The target is a protein-disulfide isomerase from Streptomyces, possibly a single domain of it.

Target sequence: MHLYEDPRCPYCEQFETSGGGPQLRKALVDRRATAQYTLASFLDDRVGGSGSKKAVNALRAALEEGKFVEFHEMLYLYQPEESVDGYTDAYLLKLAGEVEGLRSPAFDAAVKSMKYRAFVTASQKAYERAGGTAEPEGPGTPTAVINDQRIPAELGDVLLDGTLFAQLLQQIHTNPLEWEHTTL

Starting minibinder sequence: MRPPRTRVRIIFREGDDVRRIIVPLTGKIIARYRRYVDQGWSLAKLAADEPEDLAVAVFVRPA

A model of the two together, with the target as the first chain:
């Protein structure tokens, strides 16, 4: 599964906390599924601040420590109000302190220095490219692409429903060729 | 920017039997899908039909 998310997006928070996200994370931890994340930061420009960029940098730092999944969940569990630039260095380090084994002098320095700013920029550009010519500013968040088939934006509320999302994941895992080749 | 689609084709597949309906995309679409689940259907696919300008949902049930 390929997910497109912005750390400050309220719908992404809904997906990750009360939608399909909990079941996906269990499958990732149990190694029954794989996921790719393209992390956008366009909400910083839309509503002001730098909290999405800082969060994406911190998530990249957490990847180096093998704690991406745990920290990603933590950020959405305690997501600040969208209009508040709440993902500060101090707040990100506080939340990282709740993830066993994540914080170190190297991790803290990476957060404070924006060590992965090149990744943050590249990830936002990858998000924008995913919109193609029809959506030049990006496909919106959250967006899911499964085996190269995008869930249409008009049906995106399925991501926010854990029952429907779990069924979709189960059907795709059971019959991946049927997902790719079902006649419409 | 492409305008949002306003309709969805819902495909019900039960063994070899296939039925299709077209309904409007409303704020109640998730509740409609949940009622299909209550009737024993499983959501199997979401897609777009670009030529017909339709969103598509596929539900399956064992025969």
């Amino acid at each position: 599964m390929h997910l497109y998310e912005d750390p400050r997006c309220p719908y992404c928070e809904q997906f990750e906390t009360s939608g399909g996200g909990p079941q996906l994370r269990k499958a990732l931890v149990d190694r029954r599924a794989t996921a790719q994340y393209t992390l956008a930061s366009f909400l910083d420009d839309r509503v002001g601040g730098s909290g999405s960029k800082k969060a994406v940098n911190a998530l990249r730092a957490a990847l180096e420590e093998g704690k991406f999944v745990e920290f990603h969940e933590m950020l959405y569990l305690y997501q600040p109000e969208e209009s508040v630039d709440g993902y500060t260095d101090a707040y990100l380090l506080k939340l990282a302190g709740e993830v066993e084994g994540l914080r170190s002098p190297a991790f803290d320095a990476a957060v404070k220095s924006m060590k992965y700013r090149a990744f943050v920029t590249a990830s936002q550009k990858a998000y924008e490219r995913a919109g193609g010519t029809a959506e030049p500013e990006g496909p919106g968040t959250p967006t899911a692409v499964i085996n190269d088939q995008r869930i249409p934006a008009e049906l995106g509320d399925v991501l926010l429903d854990g029952t429907l999302f779990a069924q979709l994941l189960q059907q795709i895992h059971t019959n991946p060729l049927e997902w790719e080749h079902t006649t419409l | 920017m492409r305008p949002p689609r306003t309709r969805v084709r819902i495909i019900f597949r039960e063994g070899d039997d296939v039925r299709r309906i077209i309904v409007p995309l409303t704020g109640k679409i998730i509740a409609r899908y949940r009622r299909y689940v209550d009737q024993g259907w499983s959501l199997a696919k979401l897609a777009a039909d670009e030529p017909e300008d339709l969103a598509v949902a596929v539900f399956v049930r064992p025969a």

All structures and effects described here come from computational prediction, and none has been confirmed by experiment.

Following S42T and V58I in the starting design, predicted binding to the target is essentially unaltered. In the binder's third strand, T42 keeps serine's contact with target Q171 and also reaches Q167. In the fourth strand, I58 rests against target T182 as valine does. The starting design remains the template, the best design so far, on which the next mutant is built.

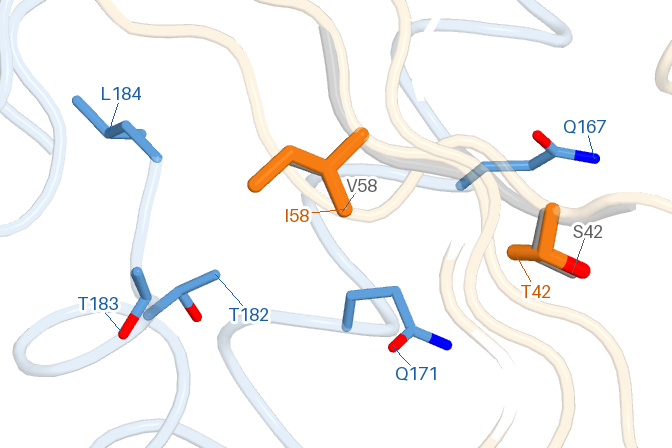
S42T and V58I near target Q167, Q171 and T182, with old side chains in gray, new ones in orange and target residues in blue. These views use one predicted model apiece and draw its polar contacts as dashes; the text counts only contacts that most of the models share.

When A55V is introduced into the template, modelled binding improves. Alanine at this fourth-strand position meets only target L155, whereas valine also lies against P152 and E154. Its branched, nonpolar side chain probably covers more of this target loop. The mutant becomes the template.

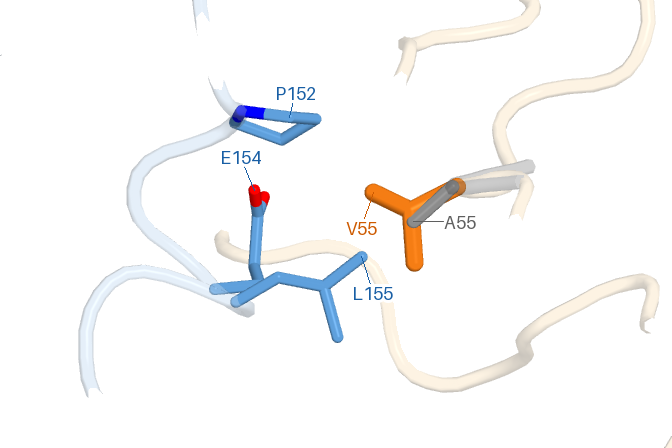
A55V with target P152, E154 and L155.

With R2H, the computed interaction is largely undisturbed. R2, in the binder's N-terminal loop, forms a salt bridge with target E154, and histidine finds no lasting partner. That bridge appears dispensable, perhaps because binder R5 also pairs with E154. The template keeps R2.

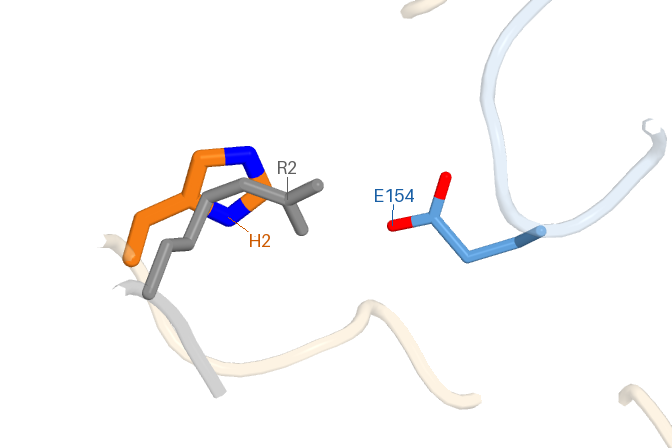
R2H with target E154.

All told, the L46S mutant is predicted to bind much more weakly. L46 projects from the third strand onto target I151, L155 and V158, a hydrophobic patch. With serine, the binder cannot be placed reliably. A small polar side chain would likely leave the patch uncovered, and the edit is dropped.

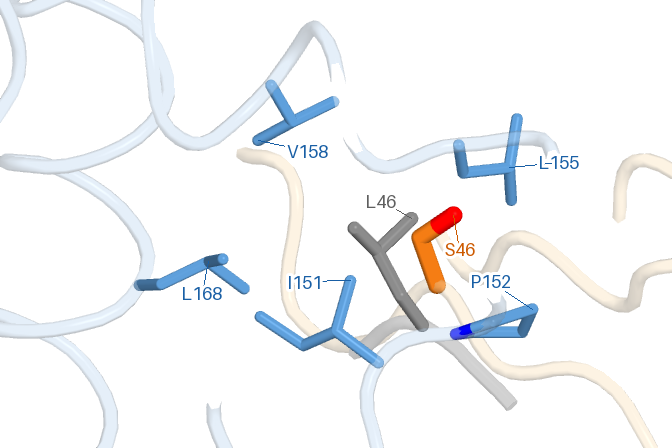
L46S laid onto the template's pose, with target I151, P152, L155, V158 and L168.

Following L46V and V55A, predicted binding is reduced. The shorter V46 still meets target I151 and L155 and adds P152, but no longer reaches V158. A55 gives up target P152 and E154. Since V55A undoes an earlier gain, the loss cannot be pinned on V46. Neither edit is kept.

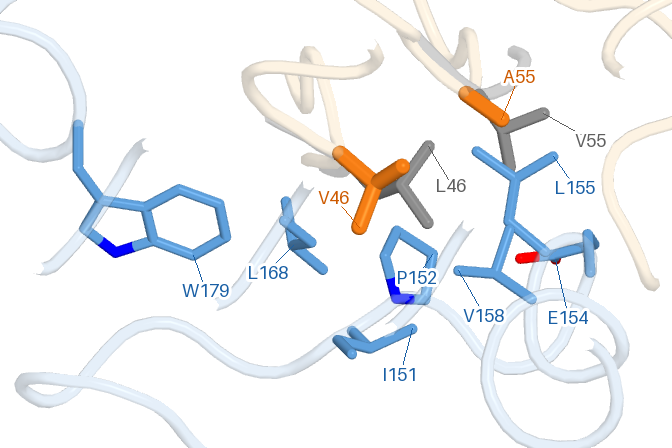
L46V and V55A with target I151, P152, E154, L155 and V158.

When L46A is introduced, modelled binding declines. Alanine only grazes the target around I151, L155 and L168, and binder V56 loses its contact with target L184. The penalty is milder than with serine, which suggests that both nonpolar character and reach matter here. L46 stays.

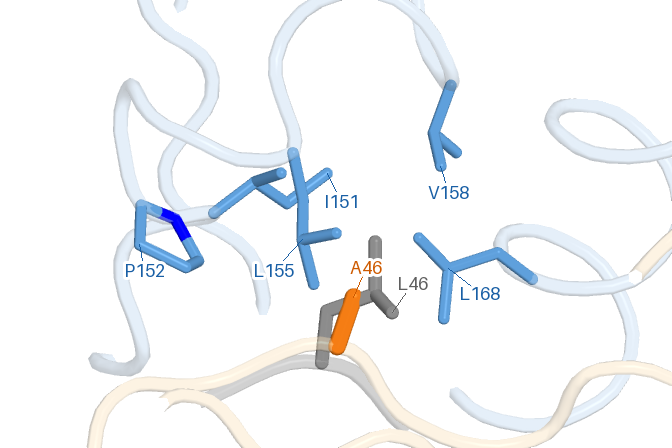
L46A with target I151, P152, L155, V158 and L168.

With R20E and L43I, the computed interaction is severely undermined. In the third strand, L43 sits against target L164 and L168 and makes a backbone hydrogen bond with Q167. Isoleucine retains only L164, and binder A44 comes off target Q171. Branching close to the backbone may fit poorly against this helix. However, the second-strand edit reverses a charge and removes a faint contact with target L184, so either could be responsible. Both are discarded.

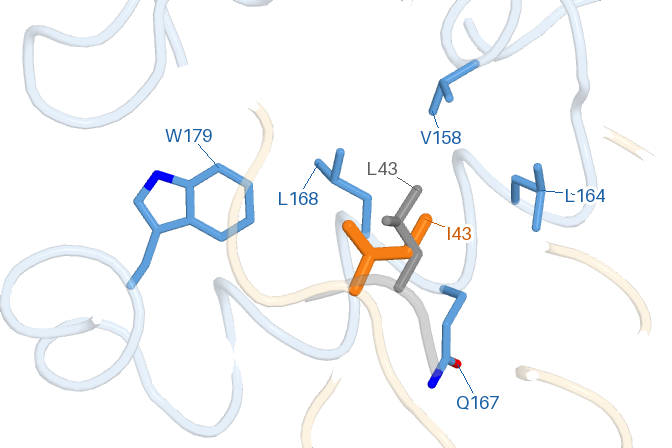
L43I with target V158, L164, Q167, L168 and W179.

All told, the R13N mutant is expected to bind far more weakly. In the template, this first-strand arginine merely brushes target T182 and T183, and asparagine makes no stable contact. Elsewhere, binder R2 loses target E154 and binder L43 loses target L164. The residue's own contacts do not explain so large an effect. R13 is retained.

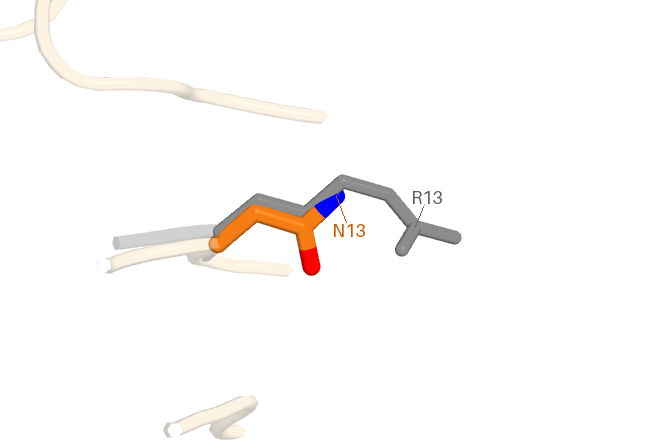
R13N, with the template binder laid onto the mutant's pose and no target residue close enough to draw.

Following L43H, predicted binding is sharply reduced. No trustworthy pose emerges, so histidine's contacts are unknown. Its polar, rigid ring is presumably a poor substitute for leucine against target L164 and L168. The template is unchanged.

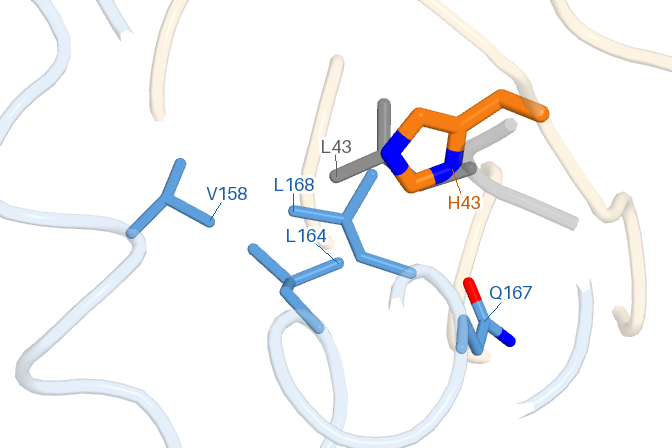
L43H laid onto the template's pose, with target V158, L164, Q167 and L168.

When K45L and V55Y are introduced, modelled binding declines steeply. In the third strand, L45 still leans on target W179 but cannot make lysine's hydrogen bond to the T182 backbone. Y55 keeps valine's partners and adds a hydrogen bond to target E154, yet binder R2 loses its salt bridge to E154, and R5 its packing and backbone hydrogen bond there. The ring may crowd out the N-terminal loop, though the effects of the two edits cannot be separated. Neither is adopted.

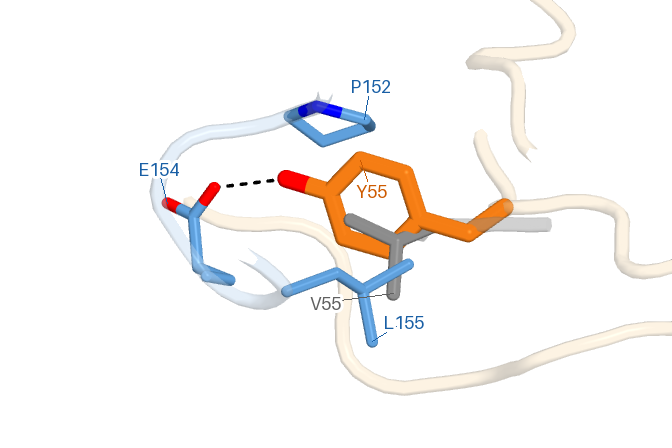
V55Y with target P152, E154 and L155.

Due to R5Q, the computed interaction is badly undermined. R5, in the N-terminal loop, holds target E154 through packing, a salt bridge and a backbone hydrogen bond. Glutamine keeps only the packing, and binder I11 slips off target L184. Because a backbone bond disappears too, the cost may reflect a shifted loop as well as the lost charge. R5 stays.

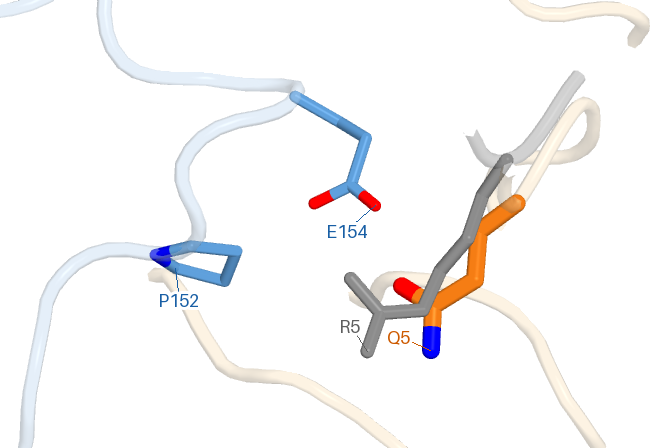
R5Q with target P152 and E154.

All told, the mutant carrying D17E and Y33F is predicted to bind more strongly. Position 17, in the second strand, has no consistent target contact with either residue. In the binder's helix, F33 meets target L155, V158 and L164 just as tyrosine does. Binder I29 now reaches L155 as well, while R2 lets go of E154. Removing a hydroxyl plausibly suits this nonpolar surface, but neither edit is tested alone. Both enter the template.

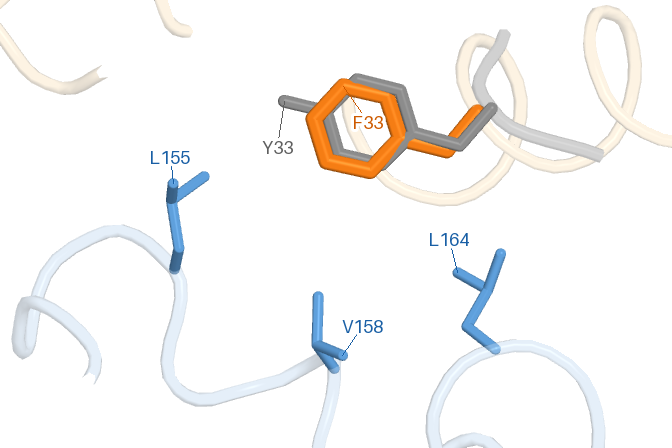
Y33F with target L155, V158 and L164.

Following M1L and R5Y, predicted binding is about the same. The first residue trades a glancing contact with target A134 for packing against E135. Y5 loses the salt bridge to target E154 but, unlike glutamine, preserves the backbone hydrogen bond along with the packing. A positive charge at position 5 thus seems optional, although salt bridges from binder R2 to target E154 and from R13 to E178 reappear and may compensate. The edits are not carried forward.

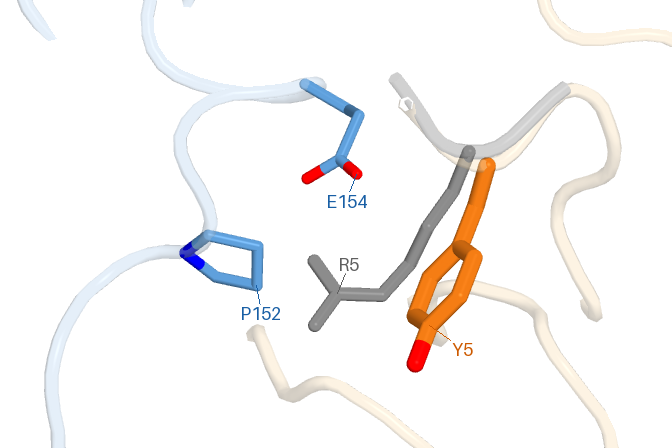
R5Y with target P152 and E154.

When L46W is introduced, modelled binding falls markedly. Tryptophan keeps target I151 and L168, reaches I146, R150, P152 and W179, and hydrogen bonds to the R150 backbone. However, it abandons L155 and V158, while binder L43 loses target L164 and its backbone bond with Q167. The large ring seems to win its new contacts by disturbing the central fit. L46 is kept.

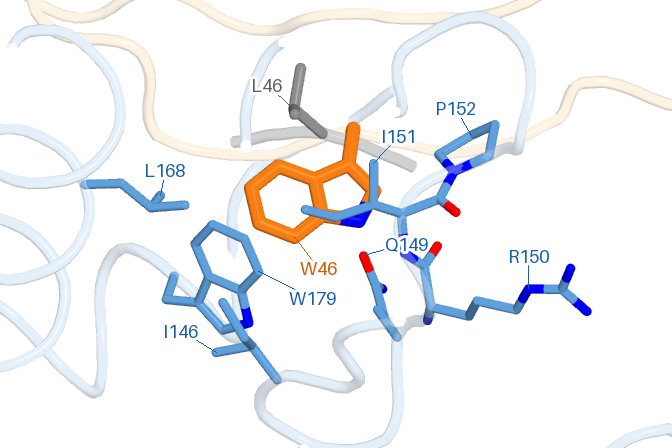
L46W with target I146, R150, I151, P152, L168 and W179.

With S42H and L43Q, the computed interaction is greatly weakened. The complex is too uncertain for new contacts to be read. S42 only skims target Q167 and Q171, whereas L43 covers L164 and L168. A polar amide at 43 is therefore the likelier cause, in line with L43H, though H42 may contribute. Both edits are set aside.

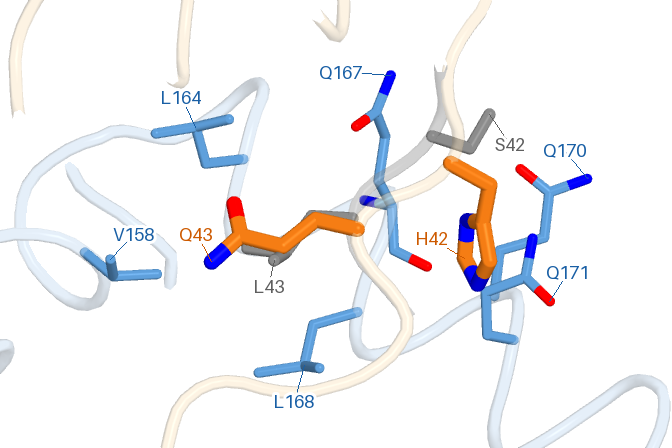
S42H and L43Q laid onto the template's pose, with target L164, Q167, L168 and Q171.

All told, the mutant with I30K and V55W is expected to bind much more weakly. It yields no dependable pose. From the binder's helix, I30 lies on target D157, V158, D161 and L164. Lysine might look suited to the aspartates, but it would also bring charge to the nonpolar V158 and L164. Tryptophan may be too bulky for valine's place beside target P152, E154 and L155. Either could account for the loss, and neither is kept.

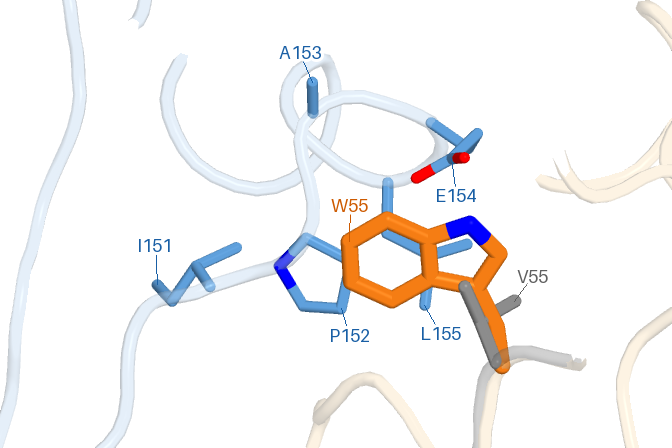
V55W laid onto the template's pose, with target P152, E154 and L155.

Following R34Y and A47L, predicted binding is little changed. In the helix, Y34 replaces arginine's salt bridge to target D161 with a hydrogen bond and packing, and still meets T163 and L164. In the third strand, L47 settles against target Q149 and L184, which alanine hardly reaches. Binder R13 regains target E178 while I30 loses D161. These exchanges bring no clear net gain, and the template stands.

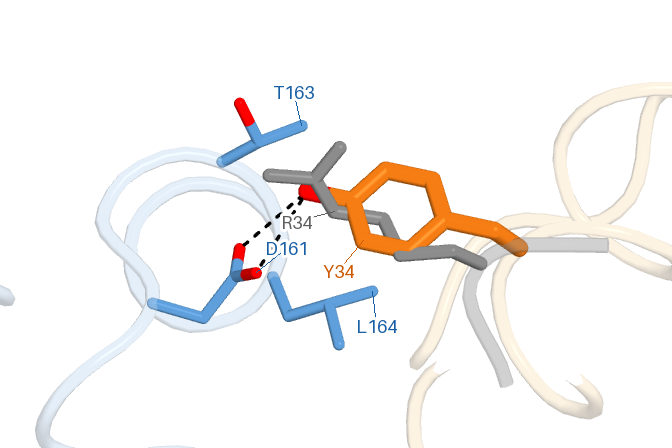
R34Y with target D161, T163 and L164.

The best design overall carries D17E, Y33F and A55V, and is predicted to bind far better than the starting design.

Final sequence: MRPPRTRVRIIFREGDEVRRIIVPLTGKIIARFRRYVDQGWSLAKLAADEPEDLVVAVFVRPA

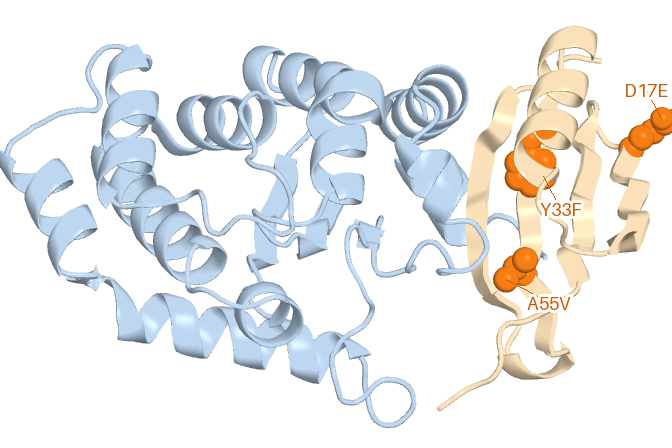
The final complex, with the target in pale blue, the binder in pale orange and side chains that differ from the start as orange spheres.

The predictions favor a well-fitted nonpolar cover over target I151, L155, V158, L164 and L168. Binder L43 and L46 are central, and every mutant replacing either leucine fares worse. Polar residues are disfavored at both positions, as are smaller or much larger ones at 46. The helix completes the cover with I29, I30 and F33, phenylalanine being the probable preference over tyrosine. Against target P152, E154 and L155, binder position 55 does better with valine than alanine, while large aromatics there appear only in much weaker double mutants.

Around this core, the models favor a residue at binder position 5 that preserves the backbone hydrogen bond to target E154, as arginine and tyrosine do. Binder R13 is worth keeping despite its sparse contacts, and K45, beside target Q149 and W179, is the cautious choice. Binder positions 1, 2, 34, 42, 47 and 58 appear to tolerate some substitutions without benefit. Above all, the predictions argue against extra bulk or hydrogen bonds that come at the expense of the existing fit.